# Nanobody substitutions against a Thermaerobacter anti-anti-sigma factor

The target is the anti-anti-sigma regulatory factor (antagonist of anti-sigma factor) from Thermaerobacter. Its binding site is mostly helical, with hydrophobic side chains alongside polar and acidic ones. The binder is a 118-residue nanobody (VHH).

Target sequence: MDDVLQLPAGSGHRLLLNGDLDFERAERIAAALQRYAGGPVVLDLSRCQFIDSTGIGVLVDALRSYAARGIEVTAVRVRPAVFEVLEIVGAVDVFGRGLFEIVLDEGEDA

Starting nanobody: EVQLVESGGGLVQPGGSLRLSCAASGFTFRFFFYSWVRQAPGKGLEWIGRILFFGKTEYNPSLKSLVTISRDNSKNTLYLQMNSLRAEDTATYYCARGSYPRGPFDYWGQGTTVTVSS

Backbone model:
């Protein structure tokens, strides 16, 4: 099963992470996010129930890489528990609260 | 192999200042959170403070005016600056790594000893 599902979304894509963004999965997810080179992107972490420091690093690196490459990130979809972690570490302040969409249900692959 | 090595301890007179270092190896330093903790002779562990992913710091309120924690991700090094040292600051000082904000520590250094004596 793929760690990142690339789904059409308007003129770009929604990259749905298929599980937690943690030490076990971080390298594979980072590689998949780095390979993206399309239009505007939604980073969908709605299936991510847990994020650790390595996972935060992967997310931050991806956001910075997309900005440097001119790829617009239109939203980062997160569950409340992950949003709280990102808020505590300062990522919400650094990237802006408006970037984050707090969702209660897991993302669909359709 | 994950390693954290504290250094910079020693003898200092009351009122003096000291900067401790914690050199990290065996992992991606910038991806983790770090705390400083100390243990005075015959006493329990006392948390000094922590530094998070983007450099945000949180301090033990009783020590906040006396200490500054910083990190240099390019040198894989964590620092503790201590000022206005007193005899009660005599302790072994440890750096510790965390994988989760305000969570438990998974690796500790061996410590460096600071003695404040007139």
């Amino acid at each position: 099963m793929d760690d990142v599902l690339q789904l059409p979304a308007g003129s770009g894509h929604r990259l749905l992470l298929n599980g937690d963004l943690d030490f076990e999965r971080a390298e594979r997810i980072a590689a998949a996010l780095q390979r993206y080179a399309g239009g505007p992107v939604v980073l969908d972490l709605s299936r991510c129930q847990f994020i650790d420091s390595t996972g935060i690093g992967v997310l931050v690196d991806a956001l910075r890489s997309y900005a440097a490459r001119g790829i617009e990130v239109t939203a980062v979809r997160v569950r409340p528990a992950v949003f709280e972690v990102l808020e505590i570490v300062g990522a919400v302040d650094v990237f802006g609260r408006g970037l984050f969409e707090i969702v209660l249900d897991e993302g669909e692959d359709a | 192999e994950v390693q954290l090595v504290e250094s910079g301890g020693g003898l200092v007179q009351p009122g003096g200042s000291l900067r401790l270092s914690c050199a990290a190896s065996g992992f991606t330093f910038r991806f983790f959170f770090y705390s400083w903790v100390r243990q005075a002779p015959g006493k329990g562990l006392e948390w000094i403070g922590r530094i998070l992913f983007f450099g945000k710091t949180e301090y033990n309120p009783s020590l906040k005016s006396l200490v500054t924690i910083s990190r240099d991700n390019s040198k894989n090094t964590l620092y503790l600056q201590m000022n206005s040292l007193r005899a009660e600051d005599t302790a072994t000082y440890y750096c510790a790594r965390g994988s989760y904000p305000r969570g438990p520590f998974d690796y500790w250094g061996q410590g460096t000893t600071v003695t404040v004596s007139s």

Every structure and binding effect described here is computed, not measured. Numbering is sequential along each chain and follows no antibody scheme. Residues belong to the nanobody unless marked as the target's. Each candidate is built on and compared with the reference, the best design up to that point.

## F53Y + G98R

F53 in CDR2 lies against target I56, G57 and V60, while G98 in CDR3 grazes target S53. With tyrosine and arginine in their places, predicted binding is much weaker. The candidate cannot be placed reliably on the target. A hydroxyl on a nonpolar surface or crowding by the arginine could be responsible.

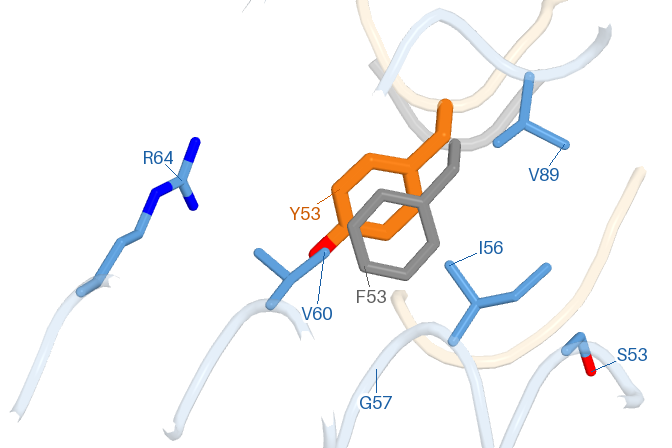
F53Y is overlaid on the reference pose beside target I56, G57 and V60, with the old side chain gray, the new one orange and target residues blue. The close-ups each come from a single predicted structure, whose polar contacts are dashed; the text counts only contacts that most of the models share.

## F31Y + F54L

F31 in CDR1 contacts target T54 and G57, and its backbone hydrogen-bonds to target S53. F54 in CDR2 covers a hydrophobic patch formed by target V60, G90, A91 and V94. Changing them to tyrosine and leucine is predicted to be deleterious. No dependable binding mode emerges. Leucine may cover the patch less fully, but either substitution could carry the cost.

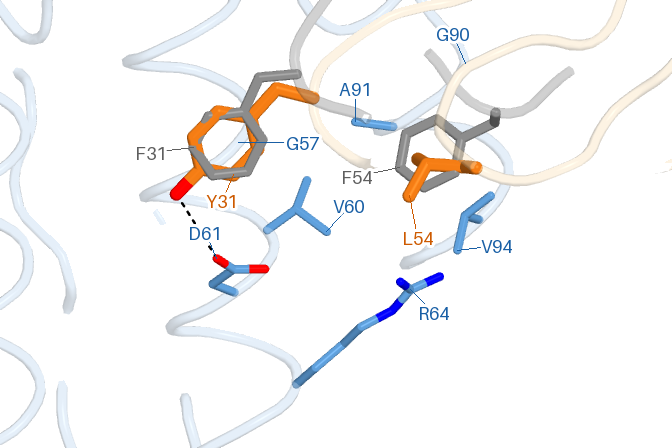
F54L and F31Y are shown with target G57, V60, D61, A91 and V94.

## S99R + P101I

In CDR3, S99 hydrogen-bonds to target S53 through its backbone, and P101 rests on target V85, I88 and V89. Arginine at 99 and isoleucine at 101 make predicted binding much stronger, and this candidate becomes the reference.

R99 keeps the backbone bonds and reaches target F23 and D52, where its positive charge plausibly suits the acidic aspartate. I101 retains the nonpolar contacts with target I88 and V89. In CDR2, K56 now touches target I88 and hydrogen-bonds to its backbone, while F53 exchanges target V60 for target S53. This comparison does not separate the contributions of the two substitutions.

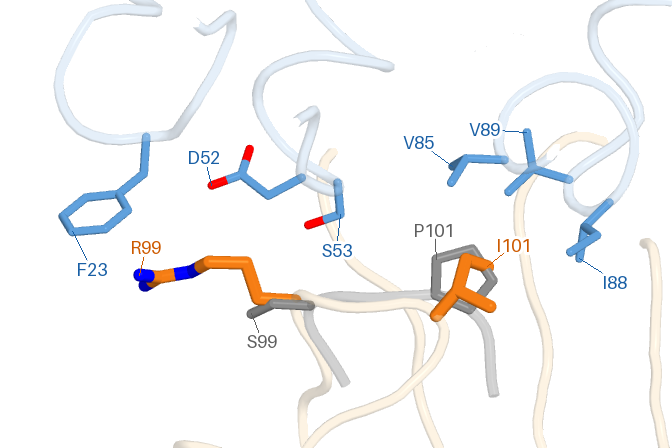
P101I and S99R appear with target F23, D52, S53, V85, I88 and V89.

## F31H

Histidine replaces F31, which in the reference lies against target T54, G57 and D61. The substitution is predicted to be strongly deleterious. H31 hydrogen-bonds to target D61, but of the three packing contacts only target G57 remains, and K56 no longer rests against target I88. In this setting, the new bond apparently does not repay the lost packing.

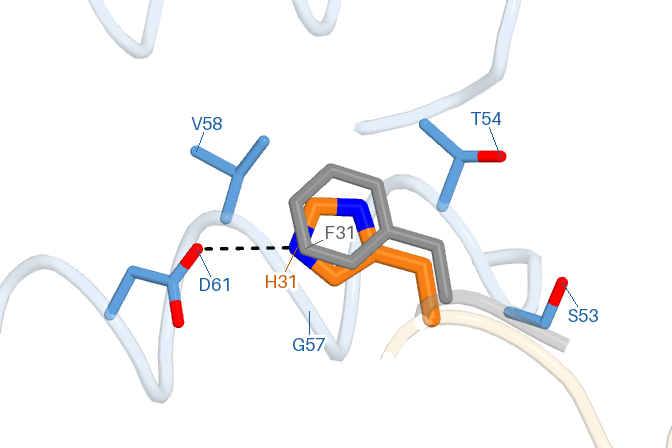
F31H is drawn with target S53, T54, G57, V58 and D61.

## R99V

R99, whose side chain meets target F23 and D52, is shortened to valine. Predicted binding is much weaker. V99 preserves the backbone bonds to target S53 and the contact with target D52, but misses target F23. K56 also loses target I88, and I101 loses target V89. The backbone bonds seem insufficient without arginine's reach or charge.

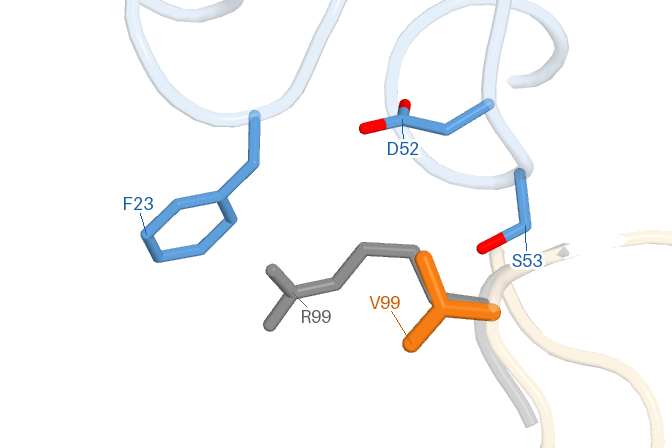
R99V is shown beside target F23, D52 and S53.

## G103S

G103 in CDR3 has no persistent contact with the target. Serine here gives weaker predicted binding. S103 also stays off the target, while R99 gains a hydrogen bond to target T54 and I101 loses target V89. The effect is probably indirect, perhaps through a loop shape that glycine adopts more easily.

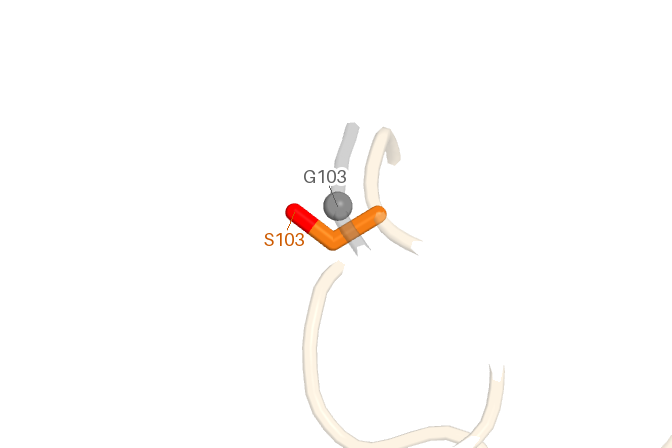
G103S is shown with no target residue close enough to draw.

## R30K + F54M

R30 in CDR1 forms a salt bridge with target D61, and F54 covers the patch around target V60 and V94. Lysine and methionine in their places are predicted to be strongly deleterious. The complex is too uncertain to assign contacts. Charge and hydrophobicity are both conserved, which suggests that side-chain shape matters at one or both positions.

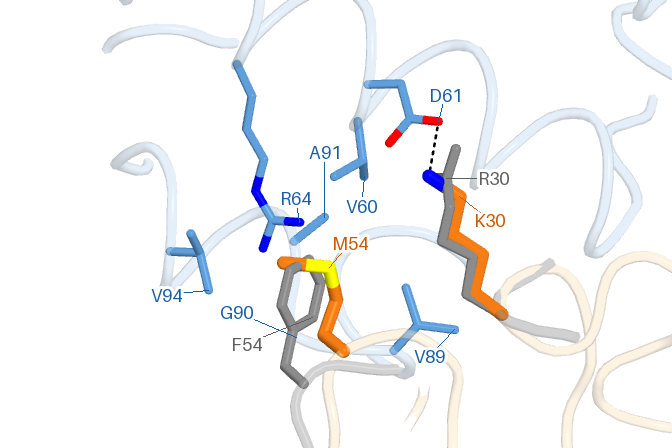
F54M and R30K appear with target V60, D61, G90, A91 and V94.

## F54Y + R102W

Tyrosine replaces F54 on the hydrophobic patch, and tryptophan replaces R102, a CDR3 residue that forms a salt bridge with target E84. The pair gives much weaker predicted binding and no reliable pose. Burying a hydroxyl, removing the salt bridge and adding a bulky ring are all possible causes.

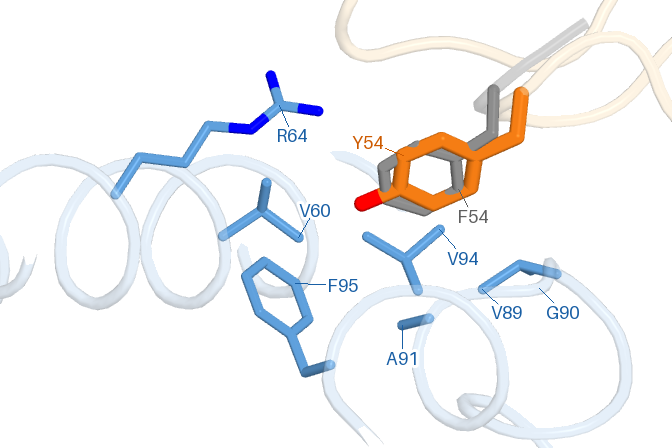
F54Y is drawn with target V60, G90, A91, V94 and F95.

## R99H

Histidine takes the place of R99, next to target F23 and D52. This is predicted to be strongly deleterious. H99 hydrogen-bonds to target D52 and S53 but loses target F23, and packing is also lost between K56 and target I88 and between I101 and target V89. A shorter, mostly uncharged side chain appears to be a poor substitute despite its added bonds.

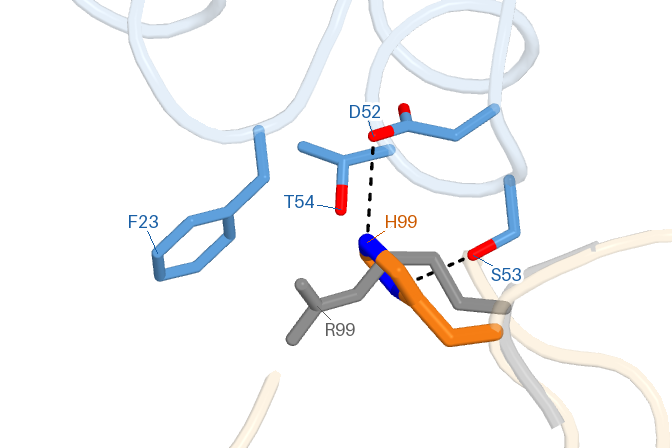
R99H is shown with target F23, D52, S53 and T54.

## R99L

Leucine puts a nonpolar side chain where R99 contacts target F23 and D52. Predicted binding is much weaker. L99 keeps both contacts and the backbone bonds, which points to arginine's charged end as the missing feature. Shifts elsewhere may contribute, since I101 again loses target V89 and K56 no longer rests against target I88.

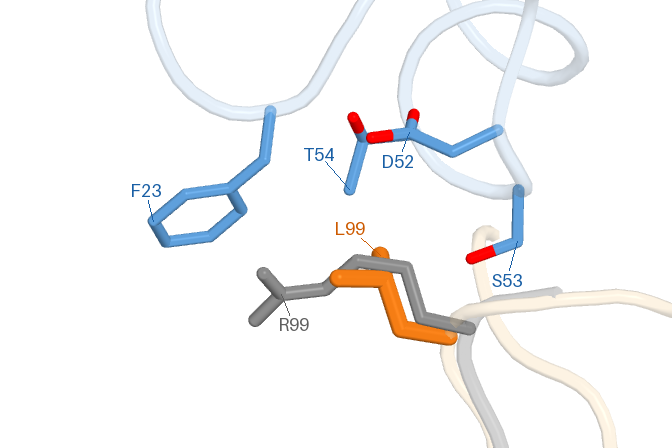
R99L appears beside target F23, D52, S53 and T54.

## R30Y + F54V

R30, the salt-bridge partner of target D61, becomes tyrosine, and F54, which spans target V60, G90, A91 and V94, becomes valine. Together they are predicted to be strongly deleterious. Y30 lies against target G57 and D61 and hydrogen-bonds to the latter, while V54 reaches only target G90 and V94. The lost charge pair, the partly uncovered patch or both probably account for the result.

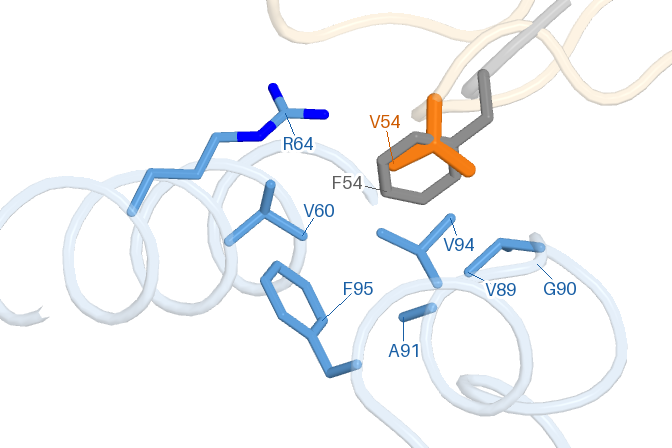
F54V is shown with target V60, G90, A91, V94 and F95.

## R30I + Y100S

R30 pairs with target D61, and Y100 in CDR3 sits against target F50 and D52. With isoleucine and serine substituted, predicted binding is much weaker. The pose is uncertain, so the cost cannot be divided between the missing charge and the missing aromatic ring.

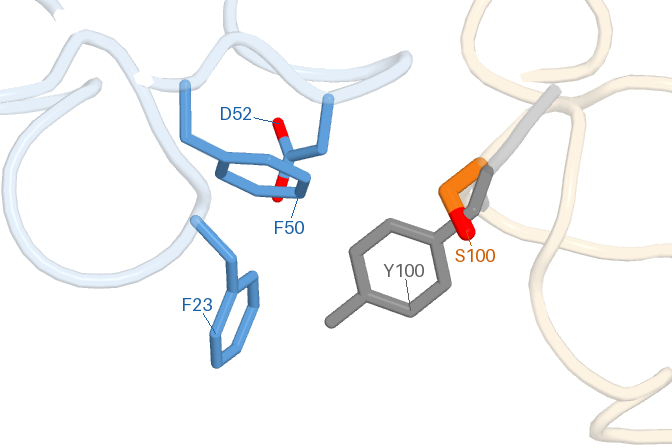
Y100S is drawn with target F23, F50 and D52.

## G98S

Serine adds a small side chain at G98, which makes only marginal contact with target S53. The substitution is predicted to be beneficial and is carried forward.

S98 itself remains at the margin, but its neighbor R99 now forms a salt bridge with target D52 and contacts target T54. R99 keeps its backbone-to-backbone bond with target S53 while giving up its other hydrogen bond there. F32 in CDR1 also reaches target T54. Serine may therefore act by adjusting how the loops sit.

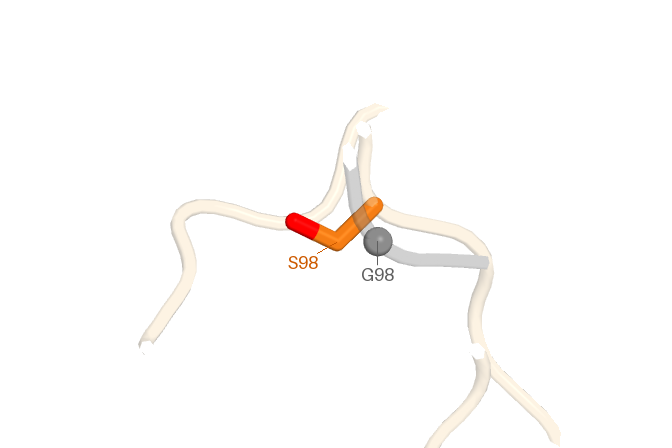
G98S is shown without target residues, as none is near enough to draw.

## F33H + R99Y

Histidine replaces F33 in CDR1, which touches target S53 and V89. Tyrosine replaces R99, which contacts target F23 and T54 and pairs with target D52. Predicted binding is much weaker, and the model settles on no clear pose. Tyrosine cannot form the salt bridge, and histidine may be too polar beside target V89, so either could be at fault.

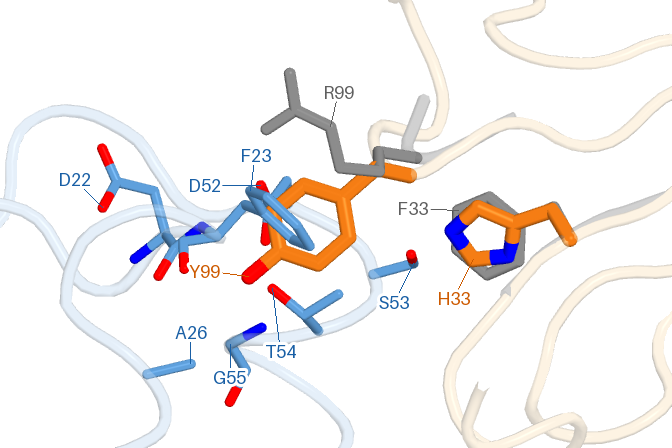
R99Y and F33H are overlaid on the reference pose with target F23, D52, S53 and T54.

## R102L

R102, which in the current reference only brushes target I88, is changed to leucine. The change is predicted to be deleterious. L102 makes no lasting target contact. F32 loses target T54, R99 trades packing against target D52 for a hydrogen bond to target T54, and F53 shifts from target S53 toward target G57 and V60. These mixed changes offer no clear explanation.

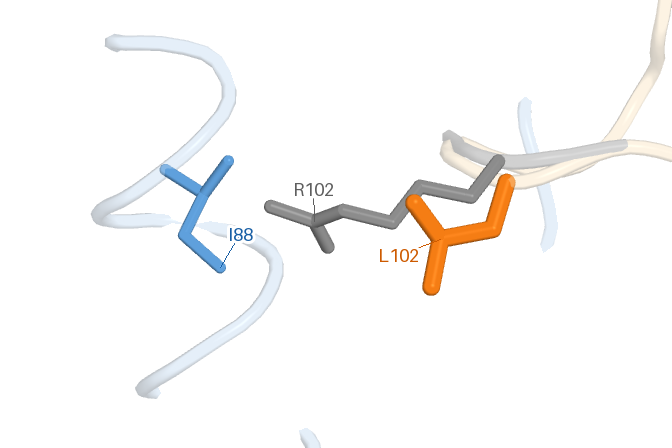
R102L appears beside target I88.

## F31H

Histidine again replaces F31, this time with S98 present. Here F31 contacts target T54, G57 and D61, and its backbone hydrogen-bonds to target S53 and T54. Predicted binding is stronger, and the candidate becomes the reference.

H31 keeps all of these interactions, adds contact with target V58 and hydrogen-bonds to target D61. The earlier F31H candidate, which differs only in having G98, gained that bond at the expense of packing. S98 likely favors a loop arrangement in which histidine can have both.

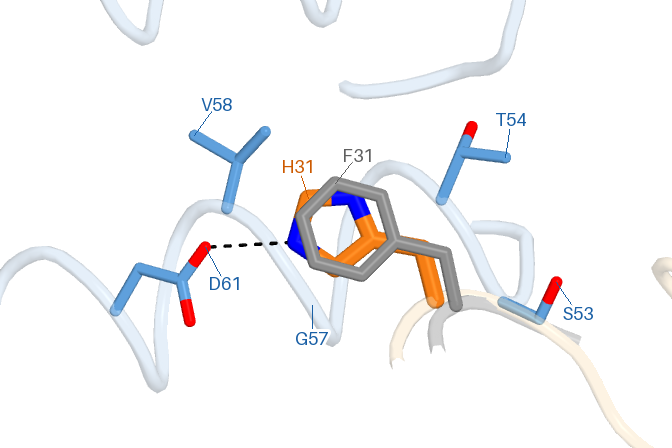
F31H is shown among target S53, T54, G57, V58 and D61.

## K56L

K56 now lies along target V89 and G90. Leucine in its place is predicted to be neutral, so the reference keeps lysine. L56 holds target V89 but not target G90, and F53 gains target G57. The lysine's charge seems to add little in this design.

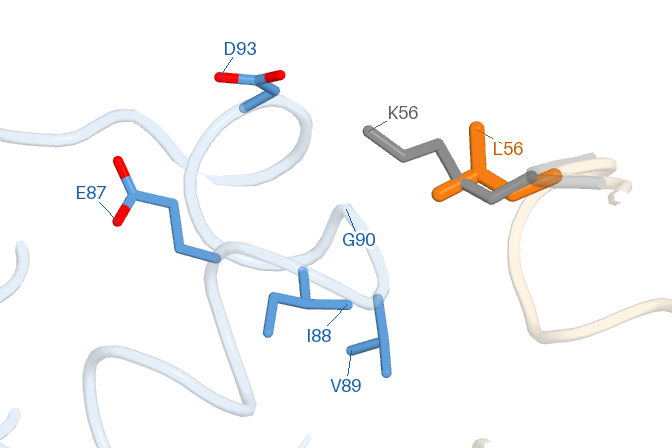
K56L is drawn with target E87, I88, V89, G90 and D93.

## F33S

Serine removes the ring of F33, which rests against target S53 and V89. Predicted binding is much weaker, and no trustworthy complex is obtained. As this is the only substitution, it suggests that the ring is an important support for the interface.

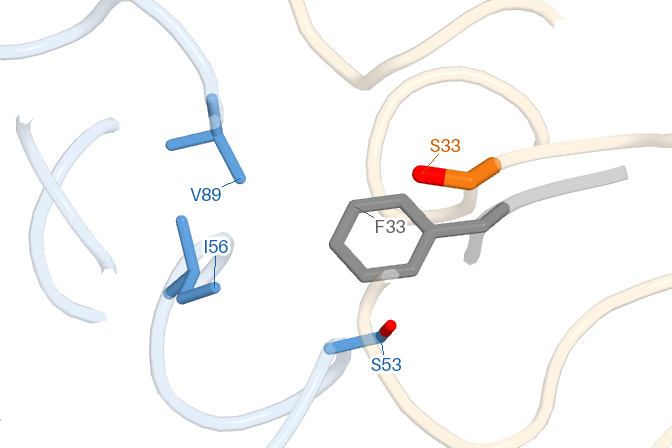
F33S is shown with target S53, I56 and V89.

## The final design and what the predictions favor

The best design carries F31H + G98S + S99R + P101I. Its predicted binding is much stronger than that of the starting nanobody, and its interface is modelled with confidence.

Final nanobody: EVQLVESGGGLVQPGGSLRLSCAASGFTFRHFFYSWVRQAPGKGLEWIGRILFFGKTEYNPSLKSLVTISRDNSKNTLYLQMNSLRAEDTATYYCARSRYIRGPFDYWGQGTTVTVSS

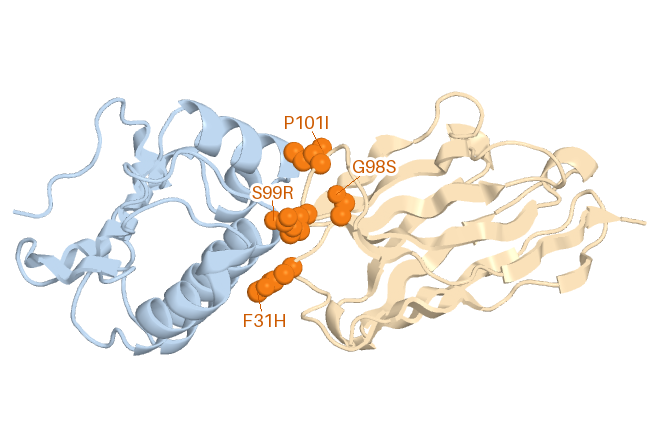
The final complex is shown with the target pale blue, the nanobody pale orange and the side chains that differ from the start as orange spheres.

On the polar part of the site, the predictions favor arginine at 99, which combines a backbone bond to target S53, contact with target F23 and a salt bridge with target D52. Valine, histidine and leucine are each much poorer there. Target D61 is met by R30 and H31, but histidine is preferred to phenylalanine only with serine at 98.

On the hydrophobic part, they favor large nonpolar or aromatic side chains: F33 at target V89, F54 across target V60, G90, A91 and V94, F53 at target I56, Y100 at target F50, and I101 at target I88 and V89. The evidence is most direct for F33, since positions 30, 53, 54, 100 and 101 change only in pairs. Position 56 accepts lysine or leucine.

The predictions argue against shrinking the rings on the hydrophobic part, making them more polar, or removing the arginines that face the target's aspartates. They also favor keeping R102 and G103, even though these residues make little or no contact in the final complex.